Notebook: a nanobody against the transposon-transfer assisting protein from Bacillota

Target, transposon-transfer assisting protein from Bacillota (possibly one domain of it): MRFTDDEWMLMMLYSPGTRTGLIAELQTMQKSLTGRDRNLRRWTASLLTKLAEMTDAEYGALDLYPDE

Starting nanobody (VHH), with both chains numbered sequentially: QVQLVESGGGSVQAGGSLRLSCAASGSTFIIQSAGWFRQAPGKEREGVAALRADGSSTYYANSVKGRFTVSLDNAKNTVYLQMNSLKPEDTALYYCAALIRVYDPILGSTKDLYWGQGTQVTVSA

Predicted complex (target, then binder):
Amino acid sequence: MRFTDDEWMLMMLYSPGTRTGLIAELQTMQKSLTGRDRNLRRWTASLLTKLAEMTDAEYGALDLYPDE
Amino acid sequence: QVQLVESGGGSVQAGGSLRLSCAASGSTFIIQSAGWFRQAPGKEREGVAALRADGSSTYYANSVKGRFTVSLDNAKNTVYLQMNSLKPEDTALYYCAALIRVYDPILGSTKDLYWGQGTQVTVSA
Repeated sequence: MRFTDDEWMLMMLYSPGTRTGLIAELQTMQKSLTGRDRNLRRWTASLLTKLAEMTDAEYGALDLYPDE
Repeated sequence: QVQLVESGGGSVQAGGSLRLSCAASGSTFIIQSAGWFRQAPGKEREGVAALRADGSSTYYANSVKGRFTVSLDNAKNTVYLQMNSLKPEDTALYYCAALIRVYDPILGSTKDLYWGQGTQVTVSA
């Protein structure tokens, strides 16, 4: 699975450490976006598609765990 | 509109330290999150560190944990990366990125991801 730099930055910023958690965060952000937020709408939709197509194990290998 | 400008890169010997700065400037805006990417020659870009402006979370790549610290000065709209105990493998072009809500007096607000143009860090053995 290949991610763009914009997508990777969004994952770094919003991942709670799990694939399903990141999906929930992105769905919440998606609901807050307006038609004027064209880039974020596009990137969020692309990310949600890619996350739905990968397994939890594949996601875990990305090592996207936040520090506290 | 907003621009991000990195500074603080340079050459240093292994074991040394550098502090990168990323200043946001422009119209009325709020930084919501920010972070740093890097790209070494012949390698893919990788995330280095990131934070949310409200302080709720930070992220560090495993290769930099304990050595690098990301921070944000909201009063100066400047994101920092303090890099200690530098190694030759930290040599890369470092990019700042930030998720910023910009307020337009006609169109309202727009949230977008902004990138800087990069600053070079070179660590000699």

The structures are computed models, and every effect on binding described here comes from a computed interface score, not from an experiment.

The first step tests T58V. T58 sits in CDR2, where its backbone pairs with the backbone of target D67 through an H-bond. The T58V change is predicted to help binding, so V58 enters the reference. The backbone H-bond stays, and the V58 side chain now also rests against D67. V has nearly the shape of T but carries a methyl in place of the hydroxyl. Since that hydroxyl has no listed contact with the target, the swap probably costs little here.

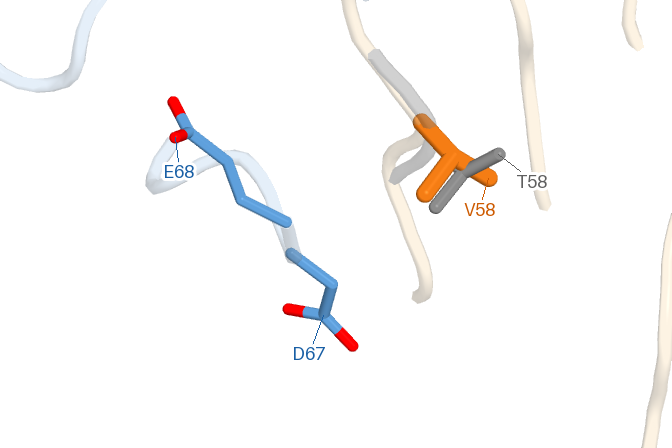
Close-up of T58V with target residues D67 and E68; the old side chain is gray, the new one orange and the target blue. In every panel, a dashed line is a polar contact in that particular model; the text goes by what most predictions agree on, which may be fewer bonds.

The next step is R52W, also in CDR2. In the reference, the R52 side chain H-bonds to the backbone of target L13, lies against Y14 and forms a salt bridge with E25. When R52W is introduced into the reference, predicted binding to the target declines sharply, and R52 stays. The model no longer settles on a reliable placement of the nanobody, so there are no new contacts to read. W cannot replace the positive charge facing E25, but without a trusted pose, this cannot be singled out as the cause.

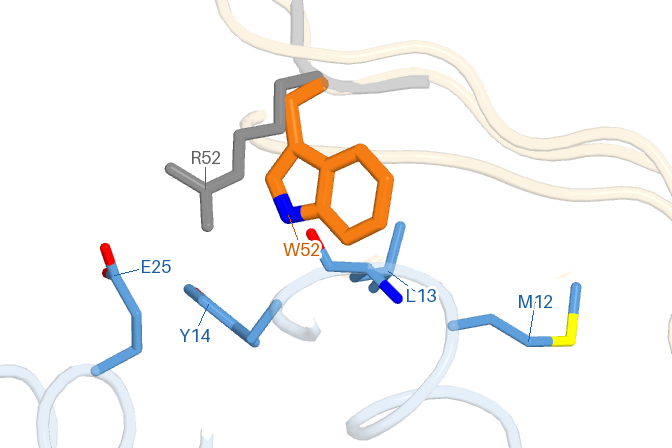
Close-up of R52W, laid onto the earlier design's pose, with target residues M12, L13, Y14 and E25.

L113D moves to CDR3. L113 sits among target D6, M9 and W43, an environment that is largely hydrophobic. In the L113D variant, predicted recognition of the target is far poorer than in the reference, which keeps L113. Again no dependable pose emerges. A likely reason is that D brings a negative charge to a greasy spot and places it near another acid, D6.

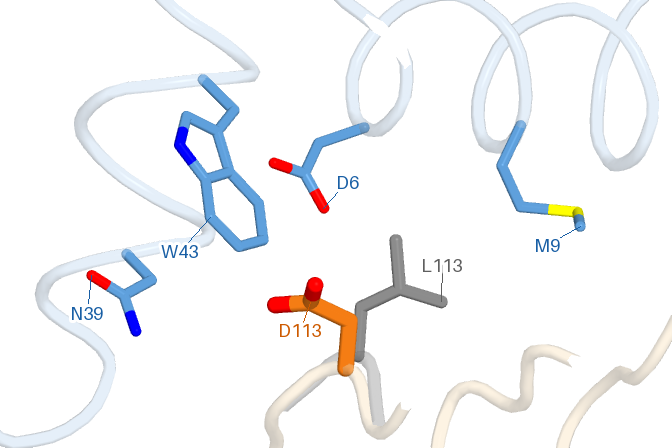
Close-up of L113D, laid onto the earlier design's pose, with target residues D6, M9, N39 and W43.

A97W replaces one of the smallest side chains in CDR3 with the largest. A97 lies against target M9. Per the model, A97W probably lowers affinity for the target by a wide margin, and A97 is retained. The nanobody's placement becomes unreliable, so no contact can be assigned to W97. The likeliest explanation is size: a bulky ring system may not fit where a single methyl group did.

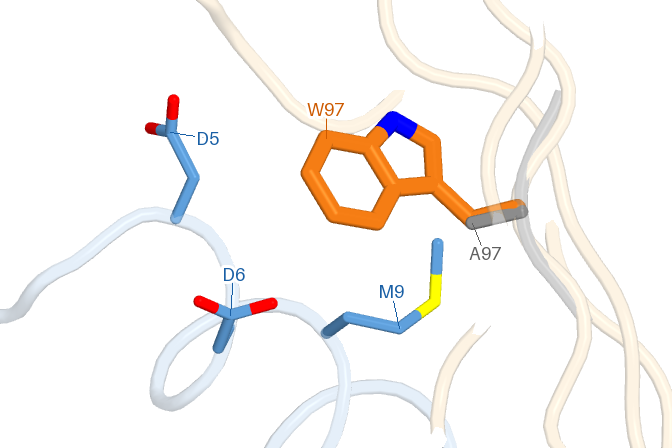
Close-up of A97W, laid onto the earlier design's pose, with target residues D5, D6 and M9.

R52D returns to position 52, where R still has its H-bond to the L13 backbone, its contact with Y14 and its salt bridge with E25. The R52D change is predicted to hurt binding badly, and the reference does not move. The model gives no trustworthy pose here either. D reverses the charge at this position, so it would be expected to repel target E25 rather than attract it.

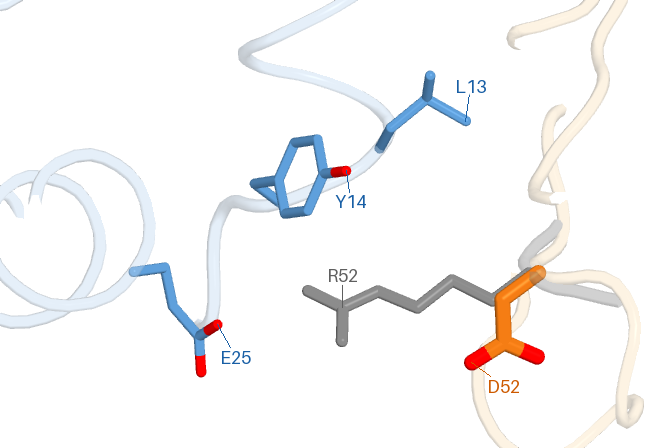
Close-up of R52D, laid onto the earlier design's pose, with target residues L13, Y14 and E25.

S109M is in CDR3. S109 reaches the target through its backbone, which H-bonds to R36. When S109M is introduced into the reference, predicted binding to the target drops steeply, so S109 remains. The placement is lost along with the contact. Any residue has a backbone, so the side chain must be what disturbs the arrangement. M is much larger than S, and that extra bulk is a plausible culprit.

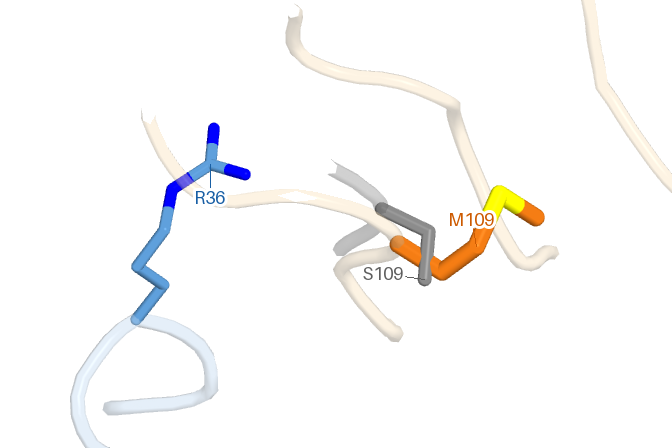
Close-up of S109M, laid onto the earlier design's pose, with target residue R36.

Y59F removes only a hydroxyl from a CDR2 tyrosine that lies against target M12 and L64. In the Y59F variant, predicted recognition of the target is about equal to that of the reference, and Y59 is kept. F59 lies against D5, W8, M9 and M12 instead, so the ring finds different neighbors without a clear gain or loss. The shared aromatic ring probably matters more here than the hydroxyl.

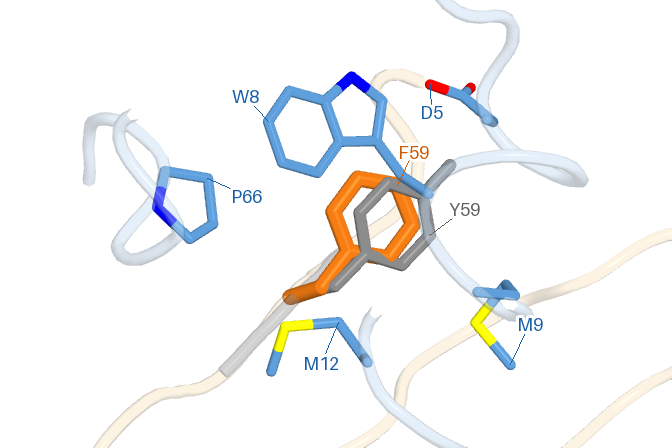
Close-up of Y59F, with the old binder laid onto the new pose and target residues D5, W8, M9, M12 and P66.

K111A shortens a CDR3 side chain. K111 has a backbone H-bond to target D37, while its side chain lies along L40. Per the model, K111A probably boosts affinity for the target, and A111 joins the reference. The backbone H-bond to D37 survives, the contact with L40 goes, and the nanobody's R101 gains a salt bridge with D37. Removing the lysine's positive charge may leave D37 more available to R101.

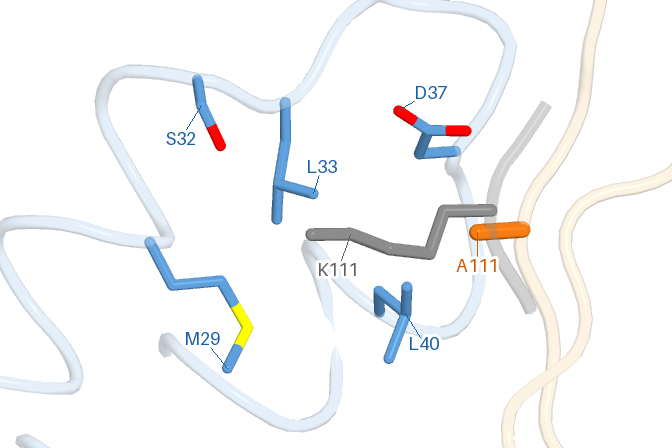
Close-up of K111A with target residues M29, S32, L33, D37 and L40.

D112T affects the neighboring CDR3 residue. D112 H-bonds to target N39 and lies against it. The D112T change is predicted to hurt binding severely, and D112 stays in place. The whole pose shifts. T112 only grazes W43, and the contacts of S33 with L13, F37 with W8 and R45 with D5 disappear. New contacts form elsewhere: E46 with P66, G47 with the L64 backbone, and Y59 with S15. They do not make up for the losses. T is polar too, but it is shorter and uncharged, and seemingly no substitute for D opposite N39.

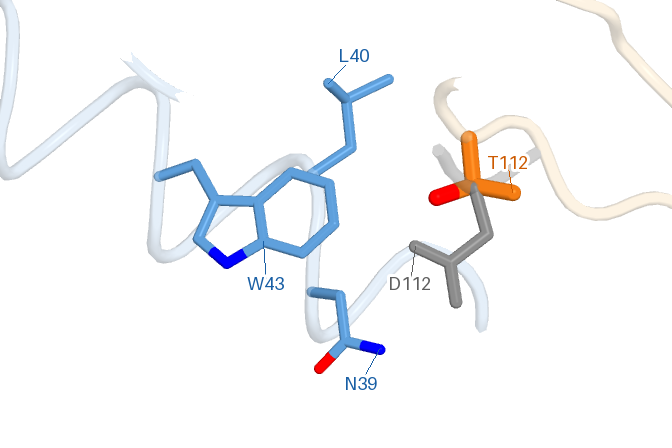
Close-up of D112T with target residues N39, L40 and W43.

A50L enlarges a small CDR2 residue that touches target M12 and L13. When A50L is introduced into the reference, predicted binding to the target declines, and A50 is kept. Yet L50 touches M9 as well as M12 and L13, and the backbone of Y60 gains an H-bond to D67. The contacts therefore do not explain the result. Strain from fitting a larger side chain is possible, but the model does not show it directly.

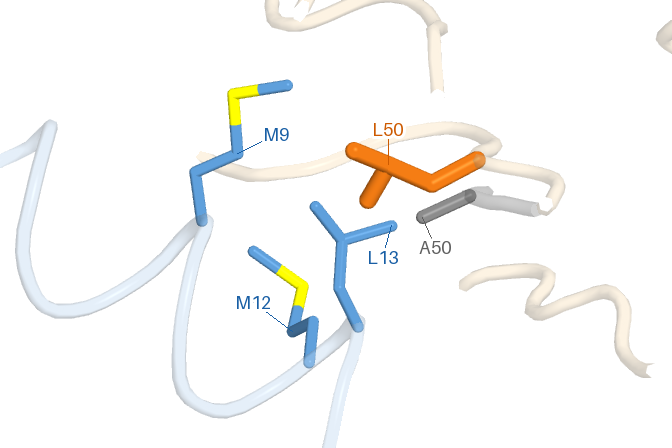
Close-up of A50L with target residues M9, M12 and L13.

A111P tests the alanine now in the reference, whose backbone H-bonds to target D37. In the A111P variant, predicted recognition of the target is much poorer than in the reference, and A111 stays. The nanobody takes up a different pose, in which P111 makes only slight contact with E25 and the link to D37 is gone. Proline is rigid and restricts the backbone, which probably suits this position poorly because its contact is made by the backbone.

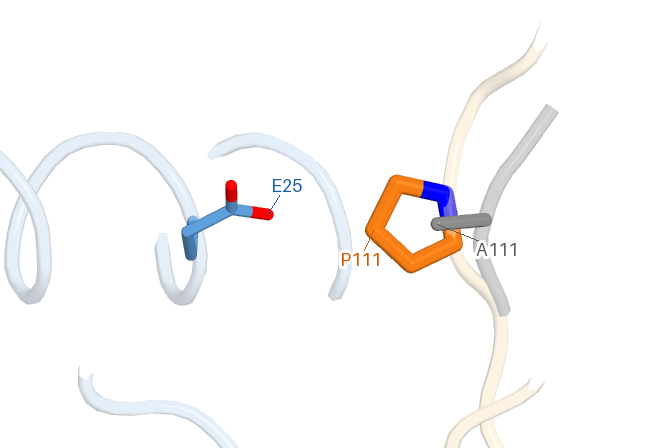
Close-up of A111P, with the old binder laid onto the new pose and target residue E25.

S109Y brings a large aromatic side chain to the position where the S109 backbone H-bonds to target R36. Per the model, S109Y probably lowers affinity for the target, though less drastically than S109M did, and S109 remains. Y109 has no lasting contact with the target. The R101 salt bridge with D37 and the T110 H-bond to R36 vanish too. As with M, the added size may disturb this part of the loop.

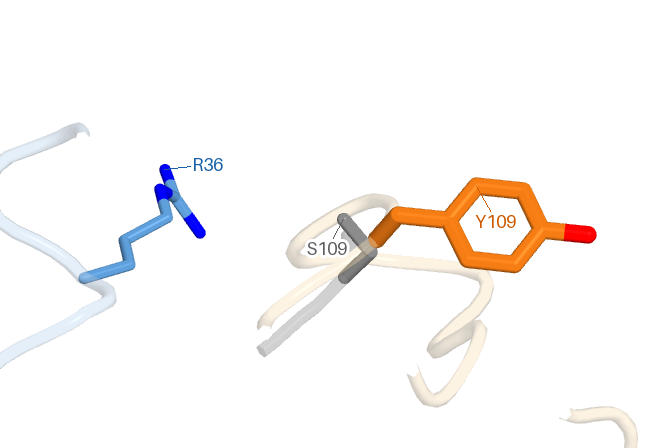
Close-up of S109Y with target residue R36.

G108F changes the residue next door. G108 has no side chain beyond a hydrogen and makes only slight contact with target R36. The G108F change is predicted to hurt binding, so G108 is retained. F108 does lie against R36, but the R52 side chain loses its H-bond to the L13 backbone. One more contact on R36 is evidently not enough, and the bulky ring may be unwelcome in this loop.

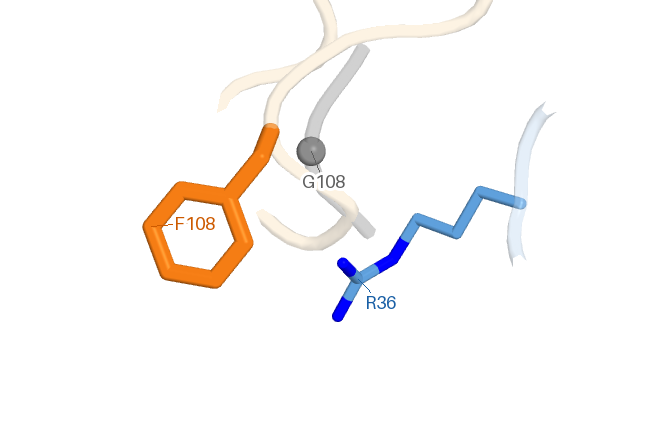
Close-up of G108F with target residue R36.

R52D is tried again, now with A111 in the reference. R52 still H-bonds to the L13 backbone, touches Y14 and pairs with E25. When R52D is introduced into this reference, predicted binding to the target declines, though less severely than in the earlier test, and R52 is kept. This time the pose can be read: D52 just brushes L13, the salt bridge is gone, and A50 loses its contact with L13. The loss fits a negative charge placed near E25.

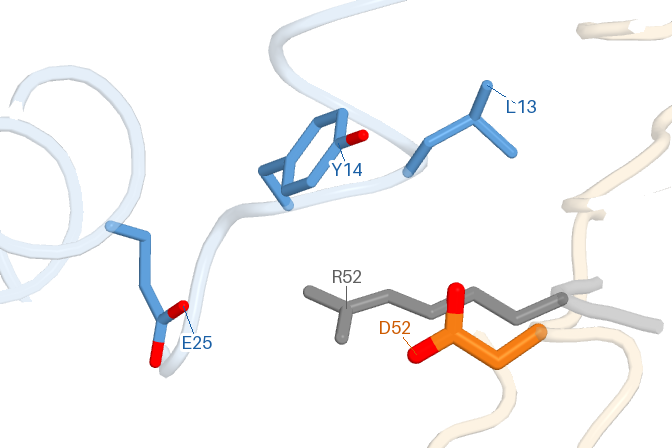
Close-up of R52D with target residues L13, Y14 and E25.

L51Y lies between A50 and R52 in CDR2. L51 makes only marginal contact with target L13. In the L51Y variant, predicted recognition of the target is improved over the reference, and Y51 is carried forward. Y51 itself touches L13 no more than L51 did. Elsewhere, E44 gains a salt bridge with R2, while R52 trades its H-bond to the L13 backbone for packing against the L13 side chain. Any benefit therefore seems indirect, and the contacts do not settle its origin.

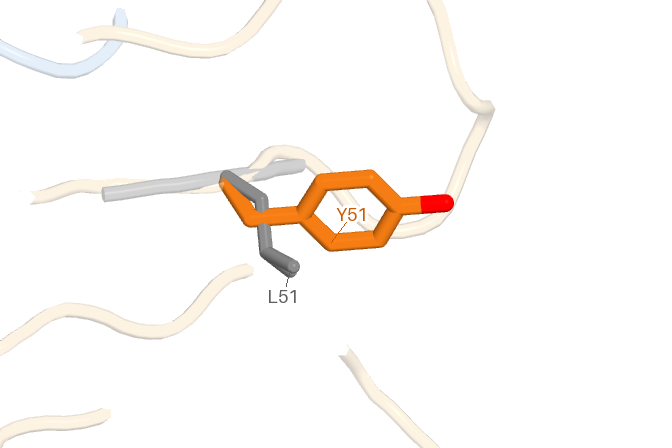
Close-up of L51Y, where no target residue is close enough to be drawn.

S33G removes the side chain of a CDR1 residue that lies against target L13. Per the model, S33G probably boosts affinity for the target, and G33 becomes part of the reference. G33 has only a faint contact with L13, and the S57 H-bond to the L13 backbone is lost. In exchange, L99 reaches L13, L113 reaches L10 and W115 reaches M9. Less bulk at position 33 may let these hydrophobic side chains settle closer to the target.

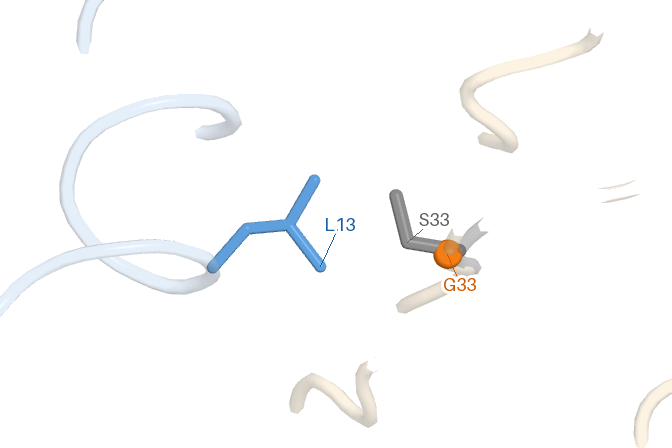
Close-up of S33G with target residue L13.

Y59E puts an acid where Y59 lies against target M12 and L64 and H-bonds through its side chain to the D63 backbone. The Y59E change is predicted to hurt binding greatly, and Y59 stays. E59 moves against Y65, and E46 picks up P66. Meanwhile V58 and Y60 lose their contacts with D67, and N62 loses its H-bond to D63. E has no aromatic ring, and its negative charge sits poorly beside a stretch containing D63 and D67.

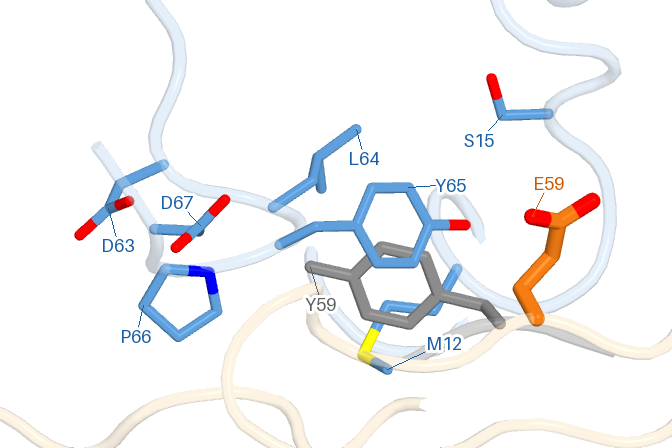
Close-up of Y59E with target residues M12, S15, D63, L64, Y65, P66 and D67.

R52W comes back, this time in a reference that includes A111, Y51 and G33. R52 now lies against target L13 and Y14 and keeps its salt bridge with E25. When R52W is introduced, predicted binding to the target holds roughly steady, and R52 is retained. W52 touches L13 and Y14, its side chain H-bonds to the L13 backbone, and R45 packs against D5. These contacts may offset the lost salt bridge. The contrast with the first R52W test shows that the effect depends on the surrounding design, though not which earlier mutation is responsible.

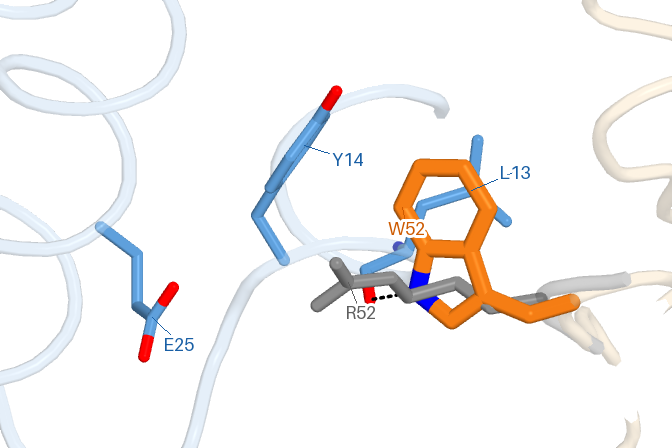
Close-up of R52W with target residues L13, Y14 and E25.

I106Y changes a CDR3 residue with no lasting contact with the target. In the I106Y variant, predicted recognition of the target is about equal to that of the reference, and I106 stays. Y106 makes no lasting contact either, so a flat result is unsurprising.

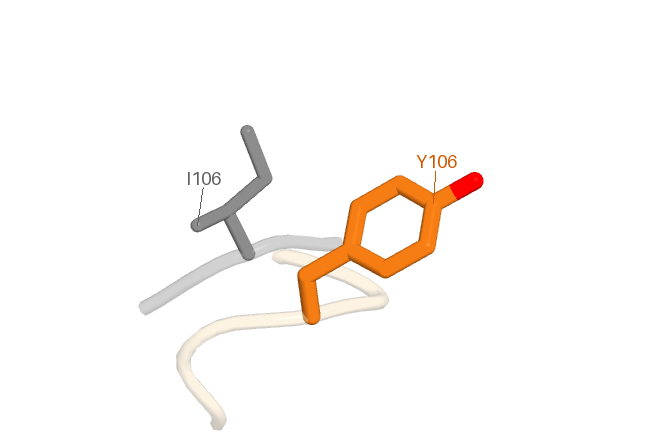
Close-up of I106Y, where no target residue is close enough to be drawn.

The best design overall is therefore the reference carrying T58V, K111A, L51Y and S33G, predicted to bind far better than the starting nanobody: QVQLVESGGGSVQAGGSLRLSCAASGSTFIIQGAGWFRQAPGKEREGVAAYRADGSSVYYANSVKGRFTVSLDNAKNTVYLQMNSLKPEDTALYYCAALIRVYDPILGSTADLYWGQGTQVTVSA

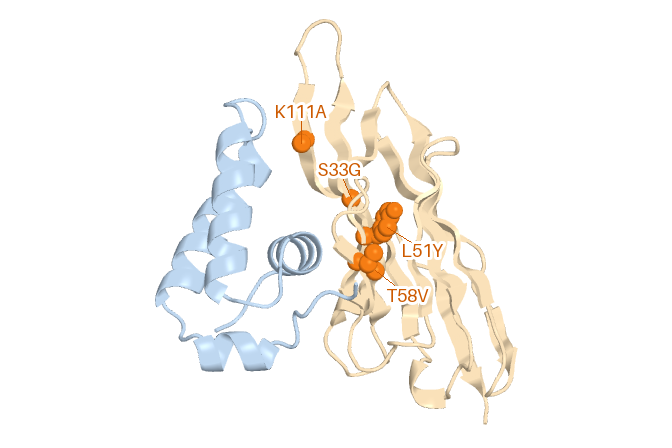
The whole final complex, with the target in pale blue, the binder in pale orange and the side chains that differ from the start shown as orange spheres.

Taken together, the predictions favor a binder that covers the target's hydrophobic helix face, around W8, M9, L10, M12, L13 and W43, with well-fitted nonpolar side chains. L113 belongs there, and a negative charge in its place is strongly disfavored. F37, L99 and W115 also contribute in the final model, although none of them is mutated here. Space is limited nearby: A97 and A50 do better small than as W and L, respectively, and G33 does better than S33.

At the polar edge, the model favors D112 opposite N39, R101 paired with D37, and, among positions not tested, E44 with R2 and R45 with D5. Position 52 favors R or, in the later design only, W; D is disfavored both times. Position 59 wants an aromatic ring, with Y and F about equal and E much worse. V58 keeps the backbone link to D67.

The CDR3 stretch facing R36 and D37 works largely through its backbone. There the predictions favor G108, S109 and A111, and they argue against the bulky replacements tried at 108 and 109 and against proline at 111. The gain from Y51 is worth keeping, but its cause remains open.